An antibody Fv against a bacterial MPN domain protein

The target was an MPN domain-containing protein from a Verrucomicrobiota bacterium, possibly just one domain of it. The site combined a helix and the loop leading into it with a strand, a short helix and the tail near the C-terminus.

Target sequence: MREALGAEAVYALVVVHNHPSGDPAPSPADLEFTRKLRDGAKVVGVLLQDHVIIGVAREGRSGYYSFKEAGYL

Starting heavy and light chains: VH: QVQLQQSGPELVRPGVSVKISCKGSGYTFTDSQMHWVKQSHAESLEWIGVIYPSDGYTNYNQKFKDKATMTVDISSSTAYLELARLTSEDSAIYYCARLVGSYTPSPYWGQGTLVTVSS VL: DIVMTQTPKFLLVSAGDKVTITCKASQSVTYLLTWYQQKPGQSPKLLIYYAKYRYAGVPDRFTGSGYGTDFTFTISTVQAEDLAVYFCQQIFRHPATFGGGTKVEIK

In silico complex, binder last:
């Protein structure tokens, strides 16, 4: 987790990382990480607001993938 | 192992509500997502939505947001789908399906619940 | 919503034939595409996930390929027990939409 899990229960968390390829598509590992992070954050009273993968925007492709916008969070 | 057992067929009149159950066994109920799917005929599957038993998070297909309500009862490991104000268009087979993780999918489907709405 | 256009709608084939089914997504779903088999009177059964991986116990005659918007499902040598309706489903973004199905019948 980018922020320490010892944060107080009122904190919210957004996790951001990039794919060097420029393609923001979630990998199988990203999907599993997001599920585990959501559950783990809840146990310590932290809300996972979103997980965002940053890539490179181009015509016909968004420059990012948001798990919140995709309906997984 | 993993089993999803759905409630039996429903024959109902238009305008009433029906509540379908899906009992999970052979796994930890709160470790996975429960999806609901409508099958109106052999070539028509529609995703209704997903519920996370761990905290009750739901995400609905917009088409079903005023028709369907998904809930869970953790103590009985049972998911529910309630369908409101039934019409003949709601006649279908309704499935629950358990999906576990996106790393190694392990999809299990209930046997389906036939809902028939007759006038 | 991401629309999945599945073709053909119907195939009548002989045992031993090759079956090819396609799904086209209205926007990229990357590799997040699943293929199901539904035999008469049964619930759907997972065959292929992440576009190309066979689920445990699925025979090698079933294969999948594709990335982005264009996906192909193939039965290399169809058998009598493969009589079913086949569906694709994208899981890239909710709603997790299905293709319209392909009914495969064996002469």
């Amino acid at each position: 987790m980018r922020e320490a899990l010892g944060a107080e229960a009122v904190y919210a968390l957004v996790v951001v990382h990039n794919h060097p390829s420029g393609d923001p598509a979630p990998s199988p590992a990203d999907l599993e990480f997001t599920r585990k992070l959501r559950d783990g954050a809840k146990v310590v009273g932290v809300l996972l607001q979103d997980h965002v993968i940053i890539g490179v925007a181009r015509e016909g492709r968004s420059g990012y993938y948001s798990f919140k916008e995709a309906g997984y969070l | 192992q993993v089993q999803l057992q759905q409630s039996g067929p429903e024959l109902v009149r238009p305008g009433v509500s029906v509540k379908i159950s899906c009992k999970g066994s052979g796994y930890t109920f709160t470790d996975s997502q429960m999806h609901w799917v409508k099958q109106s005929h052999a070539e028509s599957l529609e995703w209704i939505g997903v519920i996370y038993p761990s905290d009750g998070y739901t995400n609905y297909n917009q088409k079903f947001k005023d028709k369907a309500t998904m809930t869970v009862d953790i103590s009985s490991s049972t998911a529910y789908l309630e369908l409101a104000r039934l019409t003949s268009e709601d006649s279908a087979i309704y499935y629950c399906a358990r999906l576990v993780g996106s790393y190694t999918p392990s999809p299990y489907w209930g046997q389906g619940t036939l809902v028939t709405v007759s006038s | 919503d991401i629309v999945m256009t599945q073709t053909p709608k119907f195939l009548l084939v002989s045992a031993g034939d090759k079956v090819t089914i396609t799904c086209k997504a209205s926007q990229s779903v990357t590799y997040l595409l699943t293929w199901y088999q539904q035999k008469p009177g049964q619930s759907p059964k997972l065959l292929i996930y992440y576009a190309k991986y066979r689920y445990a116990g699925v025979p090698d005659r079933f294969t999948g390929s594709g990335y982005g918007t264009d996906f192909t499902f193939t039965i290399s040598t169809v058998q009598a027990e493969d009589l079913a309706v086949y569906f694709c489903q994208q899981i890239f973004r909710h709603p997790a939409t299905f293709g319209g199905g392909t009914k495969v019948e064996i002469k």

Numbering is sequential along each chain. Antibody residues are labelled heavy or light, and all others belong to the target. Structures and outcomes alike came from computation, with each effect inferred by comparing predicted interfaces rather than measured. Each candidate was built on the best design so far, called the reference.

The first candidate changed heavy tyrosines 52 and 103 to lysine and arginine, respectively. Heavy Tyr52 had packed on Arg38 and hydrogen-bonded to the Tyr72 backbone, while heavy Tyr103 lay against Pro28 and Glu32. Predicted affinity stood far below that of the reference. No reliable pose emerged; losing both rings and adding positive charge near an arginine-bearing helix may have contributed.

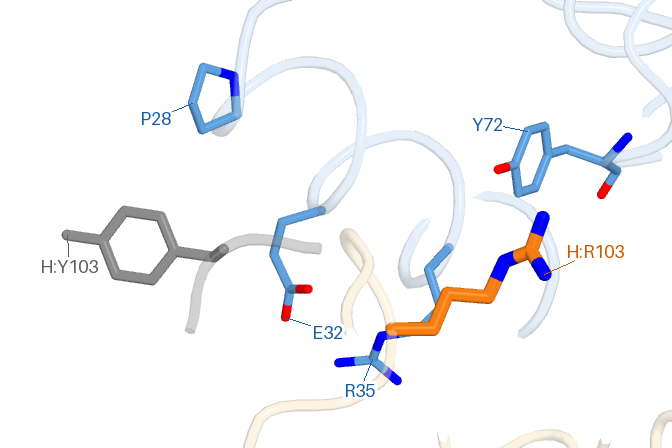
Heavy tyrosine 103 to arginine, laid onto the earlier pose near Pro28, Glu32, Arg35 and Tyr72, with the old side chain gray, the new orange and target residues blue. In every panel, a dashed line is a polar contact in that particular model; the discussion ignores those that don't recur across predictions.

Next, heavy aspartate 55 to glutamate accompanied heavy glycine 101 to valine. The aspartate had formed salt bridges with Arg38 and Lys42, and the glycine had no steady contact. The pair left predicted binding about unchanged and was set aside. The glutamate kept the Arg38 bridge, lost that to Lys42 and approached the like-charged Asp39. The valine grazed Leu31 and Tyr72, and heavy Ser54 gained a hydrogen bond to Asp39, so gains and losses may have cancelled.

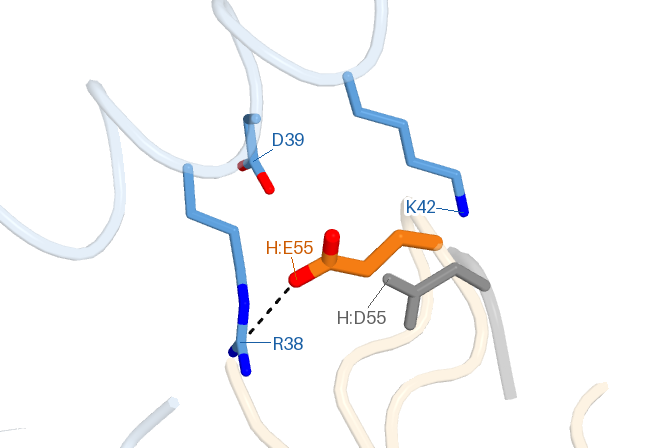
Heavy aspartate 55 to glutamate, with Arg38, Asp39 and Lys42.

Light tyrosine 50 to aspartate replaced a ring resting on Pro28. Put simply, the binder was predicted to stick less tightly. Its pose was uncertain, but aromatic rings stack well on proline, and a short carboxylate was probably a poor substitute.

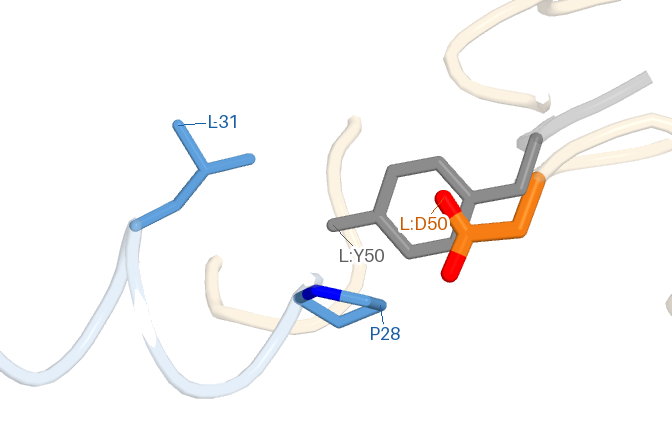
Light tyrosine 50 to aspartate, with Pro28 and Leu31.

Heavy tyrosine 103 to arginine returned alongside light leucine 32 to tyrosine, altering the contacts with Pro28 and Glu32 and with Pro26, respectively. Modelled binding dropped. Without a dependable pose, the lost heavy-chain ring could not be distinguished from possible crowding at Pro26.

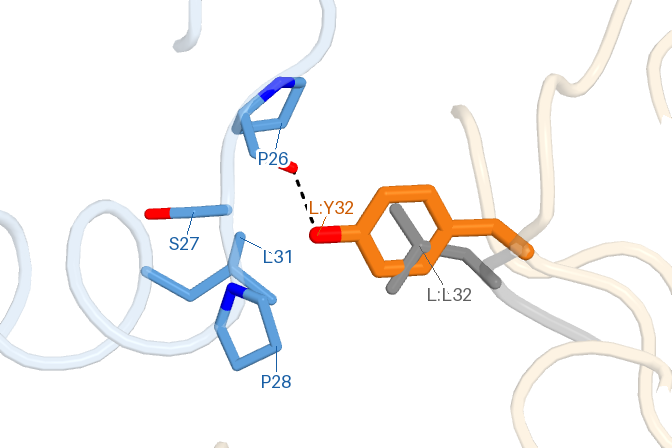
Light leucine 32 to tyrosine, with Pro26, Ser27, Pro28 and Leu31.

Another candidate combined light leucine 32 to isoleucine with light isoleucine 91 to threonine. The leucine had packed on Pro26, and the isoleucine's backbone had hydrogen-bonded to Tyr72. Expected affinity fell below the reference's. Both contacts survived, so they did not explain the decline.

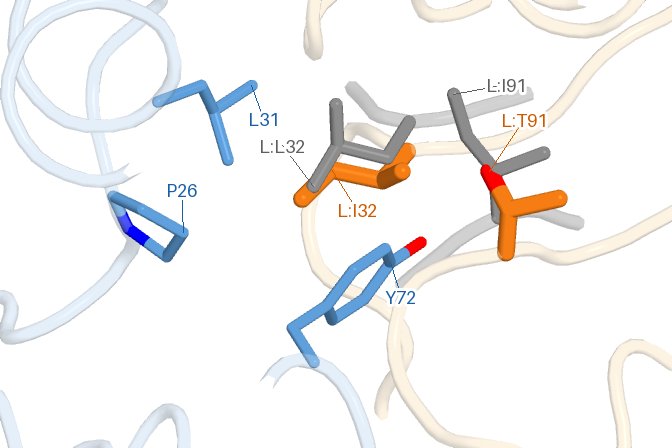
Light leucine 32 to isoleucine and light isoleucine 91 to threonine, with Pro26, Leu31 and Tyr72.

Light leucine 32 to isoleucine, at the Pro26 contact, was then paired with heavy serine 54 to arginine, where the serine had only brushed Arg38 and Asp39. The replacements greatly weakened predicted binding. No convincing pose remained. A bulky cation beside Arg38 was a plausible cause, although its effect was not isolated.

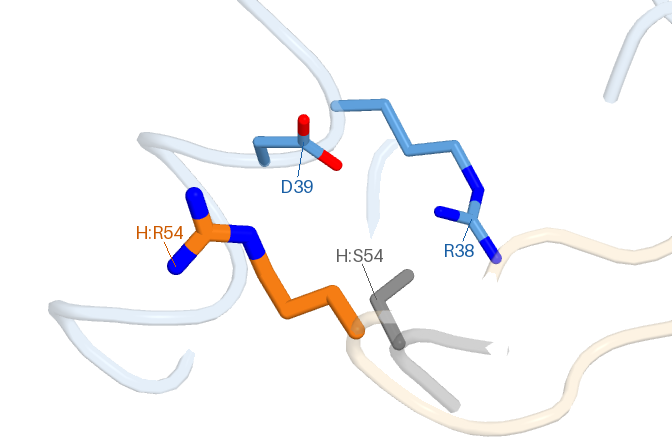
Heavy serine 54 to arginine, with Arg38 and Asp39.

Light phenylalanine 92 to tyrosine came with light histidine 94 to arginine. The phenylalanine had packed on Tyr65 and bonded to it through its own backbone. The histidine had hydrogen-bonded to the Ala70 and Gly71 backbones and packed on Gly71 and Tyr72. This binder was predicted to hold more tightly and became the reference. The new residues made the same contacts, leaving the gain unexplained and neither replacement individually credited.

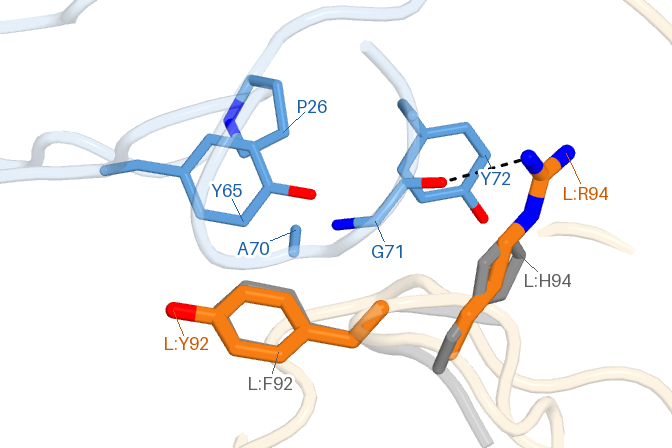
Light phenylalanine 92 to tyrosine and light histidine 94 to arginine, with Tyr65, Ala70, Gly71 and Tyr72.

Heavy aspartate 55 to arginine was tried with heavy tyrosine 57 to phenylalanine. The aspartate had bridged Arg38 and Lys42, while the tyrosine packed on Arg38 and Leu73 and hydrogen-bonded to the Gly71 backbone. Computed binding dropped sharply. The pose was unresolved, but reversing a charge opposite basic residues probably hurt, as might removing the hydroxyl.

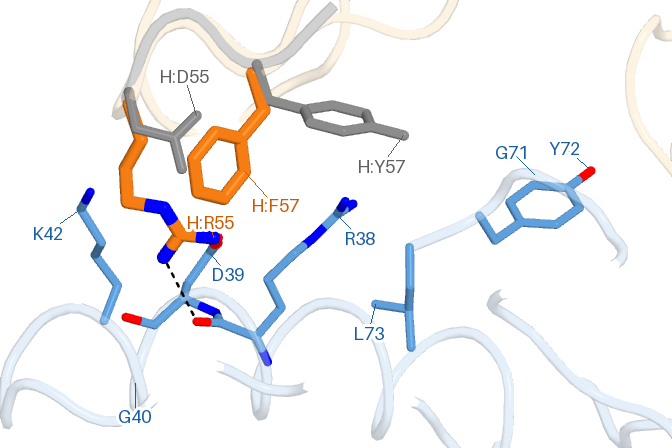
Heavy aspartate 55 to arginine and heavy tyrosine 57 to phenylalanine, with Arg38, Lys42, Gly71 and Leu73.

Heavy tyrosine 57 to arginine and light arginine 94 to alanine changed two residues that both bonded to the Gly71 backbone. Predicted affinity ended far below the reference's. No trustworthy pose was found, perhaps because both chains lost their hold on the target's tail together.

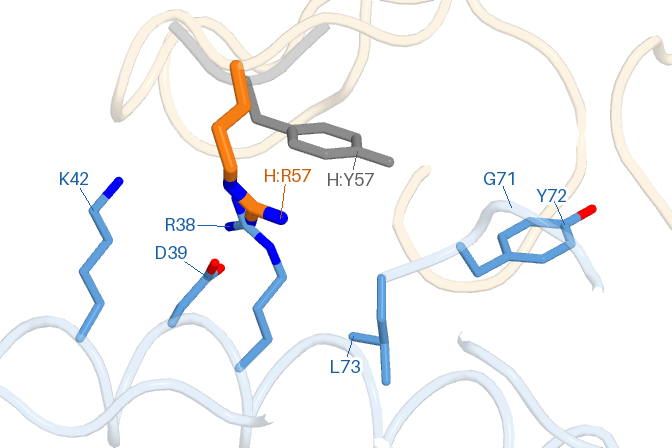
Heavy tyrosine 57 to arginine, laid onto the earlier pose near Arg38, Gly71 and Leu73.

Heavy tyrosine 57 to arginine also appeared with heavy aspartate 31 to glutamate, whose original side chain had scarcely reached Arg35. The combination weakened modelled binding. The glutamate made no steady contact, and heavy Arg57 lost Gly71 and Leu73 while pressing against Arg38, suggesting repulsion. Heavy Tyr103 also shifted from Pro28 and Ala29 toward Leu31 and Phe67, and heavy Ser102 met Arg35.

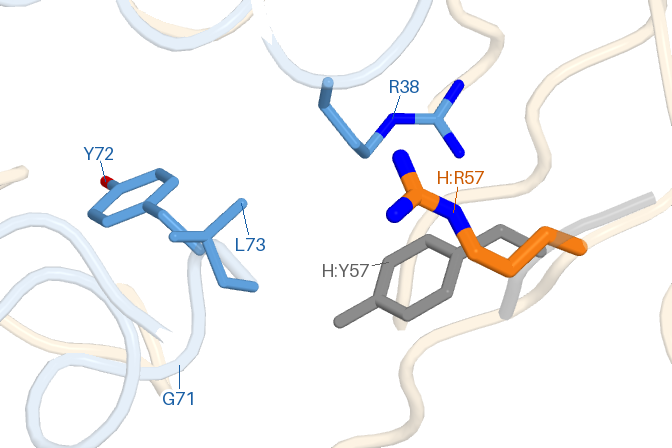
Heavy tyrosine 57 to arginine, with Arg38, Gly71, Tyr72 and Leu73.

Heavy tyrosine 57 to leucine tested that position, with its Arg38, Gly71 and Leu73 contacts, on its own. The binder was expected to stick less tightly. Leucine only skimmed Arg38, suggesting that hydrophobicity could not replace the tyrosine's reach and hydrogen bond.

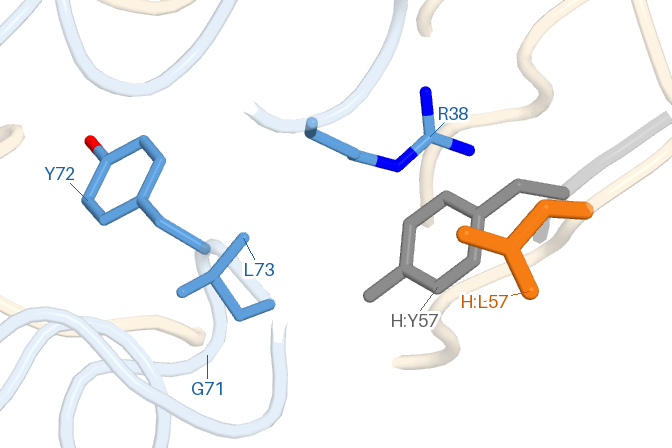
Heavy tyrosine 57 to leucine, with Arg38, Gly71, Tyr72 and Leu73.

Light tyrosine 50 to lysine revisited the ring on Pro28. Predicted binding dropped steeply. The pose was again uncertain. Since either charge fared poorly here, the likeliest common cause was losing the flat surface against the proline.

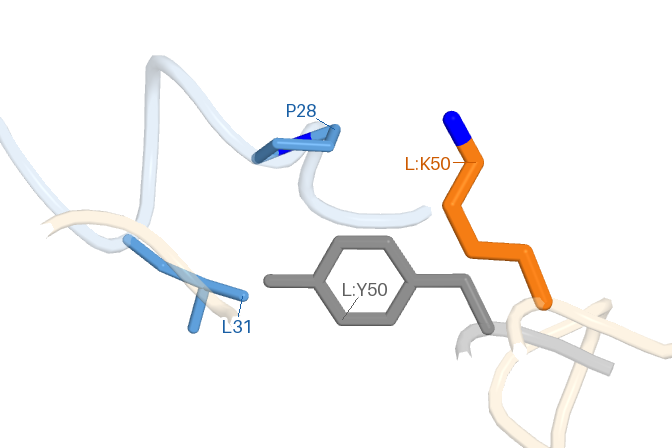
Light tyrosine 50 to lysine, with Pro28 and Leu31.

Heavy leucine 99 to glutamate altered a residue with no steady target contact. Predicted affinity stood above that of the reference, which this candidate replaced. The glutamate formed a salt bridge with Arg35. That pairing apparently outweighed the loss of packing between heavy Tyr103 and Ala29 and between light Leu32 and Pro26.

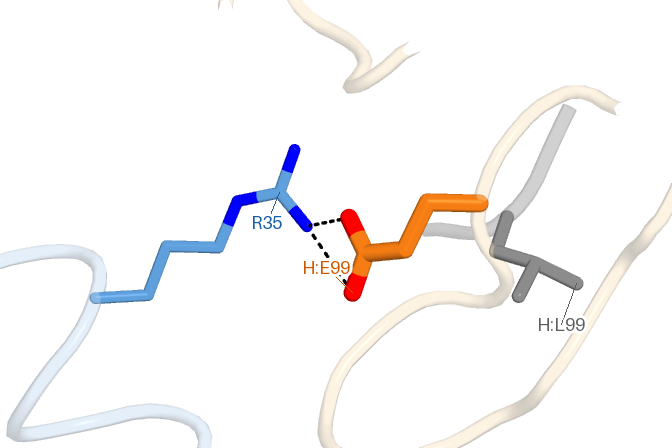
Heavy leucine 99 to glutamate, with Arg35.

Heavy aspartate 55 to leucine was joined by light tyrosine 31 to phenylalanine. The aspartate had paired with Arg38 and Lys42; the tyrosine had hydrogen-bonded to the Pro26 backbone and packed along Pro26, Ser27 and Pro28. Together they greatly weakened computed binding. No firm pose emerged, plausibly because polar anchors on both chains were gone.

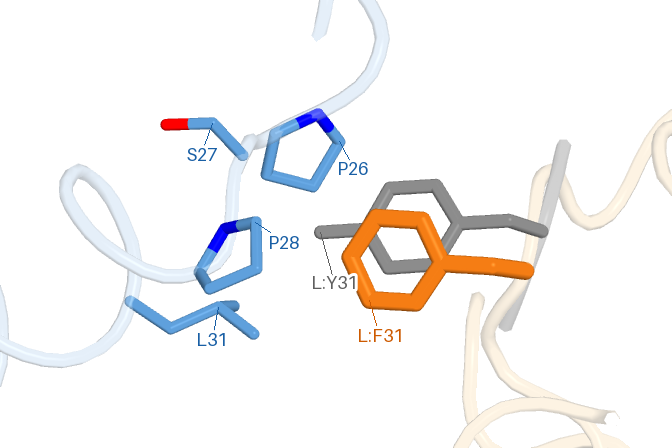
Light tyrosine 31 to phenylalanine, with Pro26, Ser27, Pro28 and Leu31.

Heavy tyrosine 52 to valine replaced the ring that packed on Arg38 and bonded to the Tyr72 backbone. The binder was predicted to grip less tightly. Valine hardly reached Arg38 and lost the hydrogen bond. Heavy Tyr57 gained packing on Arg38, apparently without making up the difference.

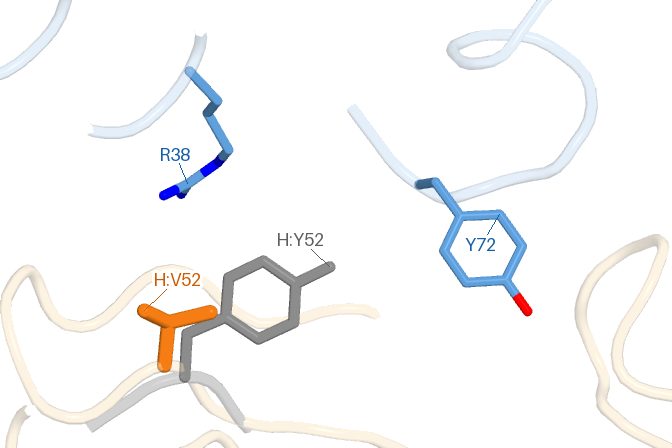
Heavy tyrosine 52 to valine, with Arg38 and Tyr72.

Light tyrosine 31 to phenylalanine, on the Pro26 loop, recurred with heavy serine 102 to alanine, where the serine had just grazed Leu31. Modelled binding fell a long way. The alanine packed on Glu32 and bonded to it through its backbone, but the phenylalanine kept only glancing contact with Ala25 and Pro26. The missing hydroxyl had probably held the ring in place, though this replacement was never tested alone.

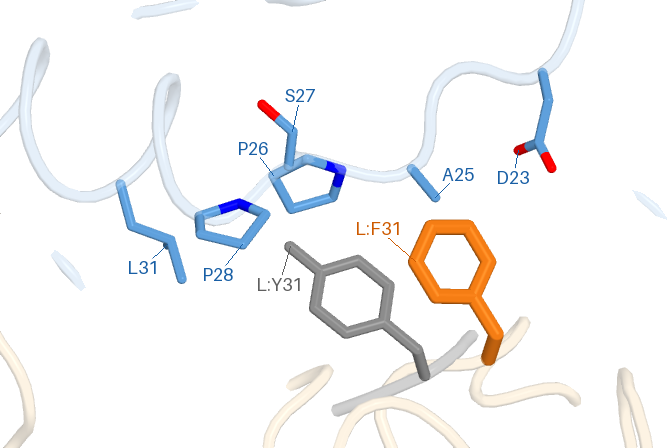
Light tyrosine 31 to phenylalanine, with Ala25, Pro26, Ser27 and Pro28.

Heavy threonine 104 to glycine and light tyrosine 53 to lysine changed two residues without steady target contacts. Expected affinity exceeded the reference's, and both were carried forward. Neither new residue made steady contact either, but the heavy Gly101 backbone now bonded to Arg35, heavy Ser102 packed on Glu32, and heavy Tyr103 reached Thr34. Glycine may have let this loop settle against the helix, although the lysine's share was unknown.

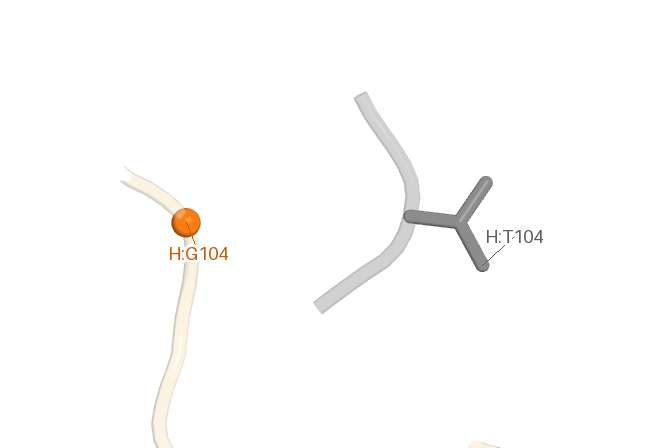
Heavy threonine 104 to glycine, with the old binder laid onto the new pose and no target residue close enough to draw.

Light arginine 93 to lysine changed a residue that packed on Ala70 and hydrogen-bonded to the Glu69 backbone. It left predicted binding essentially unchanged, so the reference stayed. Lysine kept the packing without the hydrogen bond, suggesting that bond contributed little.

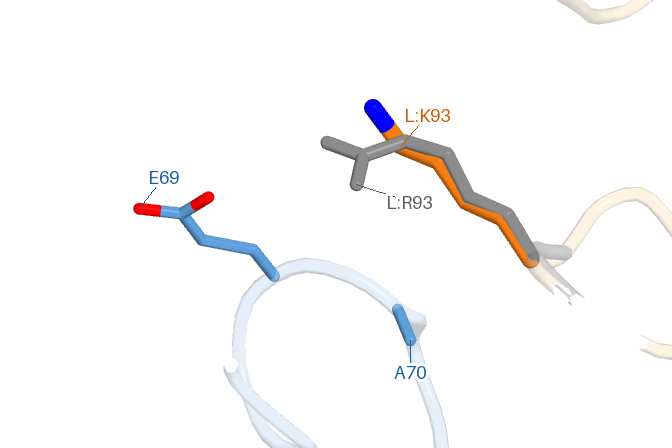
Light arginine 93 to lysine, with Glu69 and Ala70.

The best design therefore carried heavy Glu99 and Gly104 with light Lys53, Tyr92 and Arg94. Its interface was confidently modelled, and its predicted binding was far better than at the start.

Final heavy and light chains: VH: QVQLQQSGPELVRPGVSVKISCKGSGYTFTDSQMHWVKQSHAESLEWIGVIYPSDGYTNYNQKFKDKATMTVDISSSTAYLELARLTSEDSAIYYCAREVGSYGPSPYWGQGTLVTVSS VL: DIVMTQTPKFLLVSAGDKVTITCKASQSVTYLLTWYQQKPGQSPKLLIYYAKKRYAGVPDRFTGSGYGTDFTFTISTVQAEDLAVYFCQQIYRRPATFGGGTKVEIK

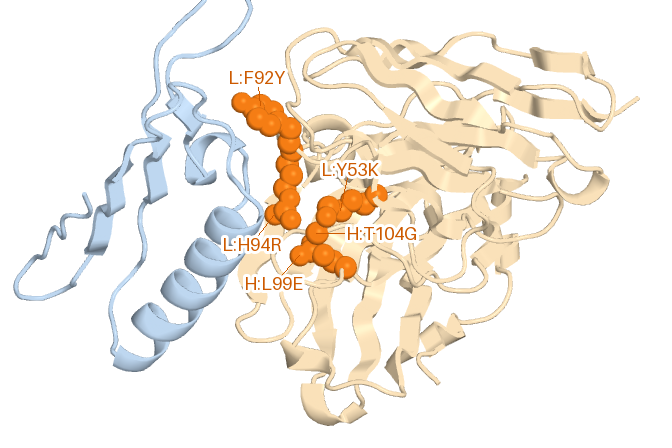
The whole final complex, with the target pale blue, the binder pale orange and side chains that differ from the start as orange spheres.

The predictions favored tyrosines at heavy 52 and 57 and light 31, able both to pack and to hydrogen-bond to the target backbone at Tyr72, Gly71 and Pro26, respectively. They favored rings at light 50, against Pro28, and at heavy 103, which finally lay among Leu31, Thr34, Arg35, Phe67 and Tyr72. Light Tyr92 and Arg94, preferred as a pair, held Tyr65 and the tail.

Along the basic helix, the predictions favored an acid at heavy 55, facing Arg38 and Lys42, and glutamate at heavy 99, although its Arg35 bridge was not among the final model's contacts. Flexibility at heavy 104 may also have helped. They argued against placing positive charge near Arg38, trading the contact tyrosines for small or charged residues, or removing hydroxyls that reached the target backbone.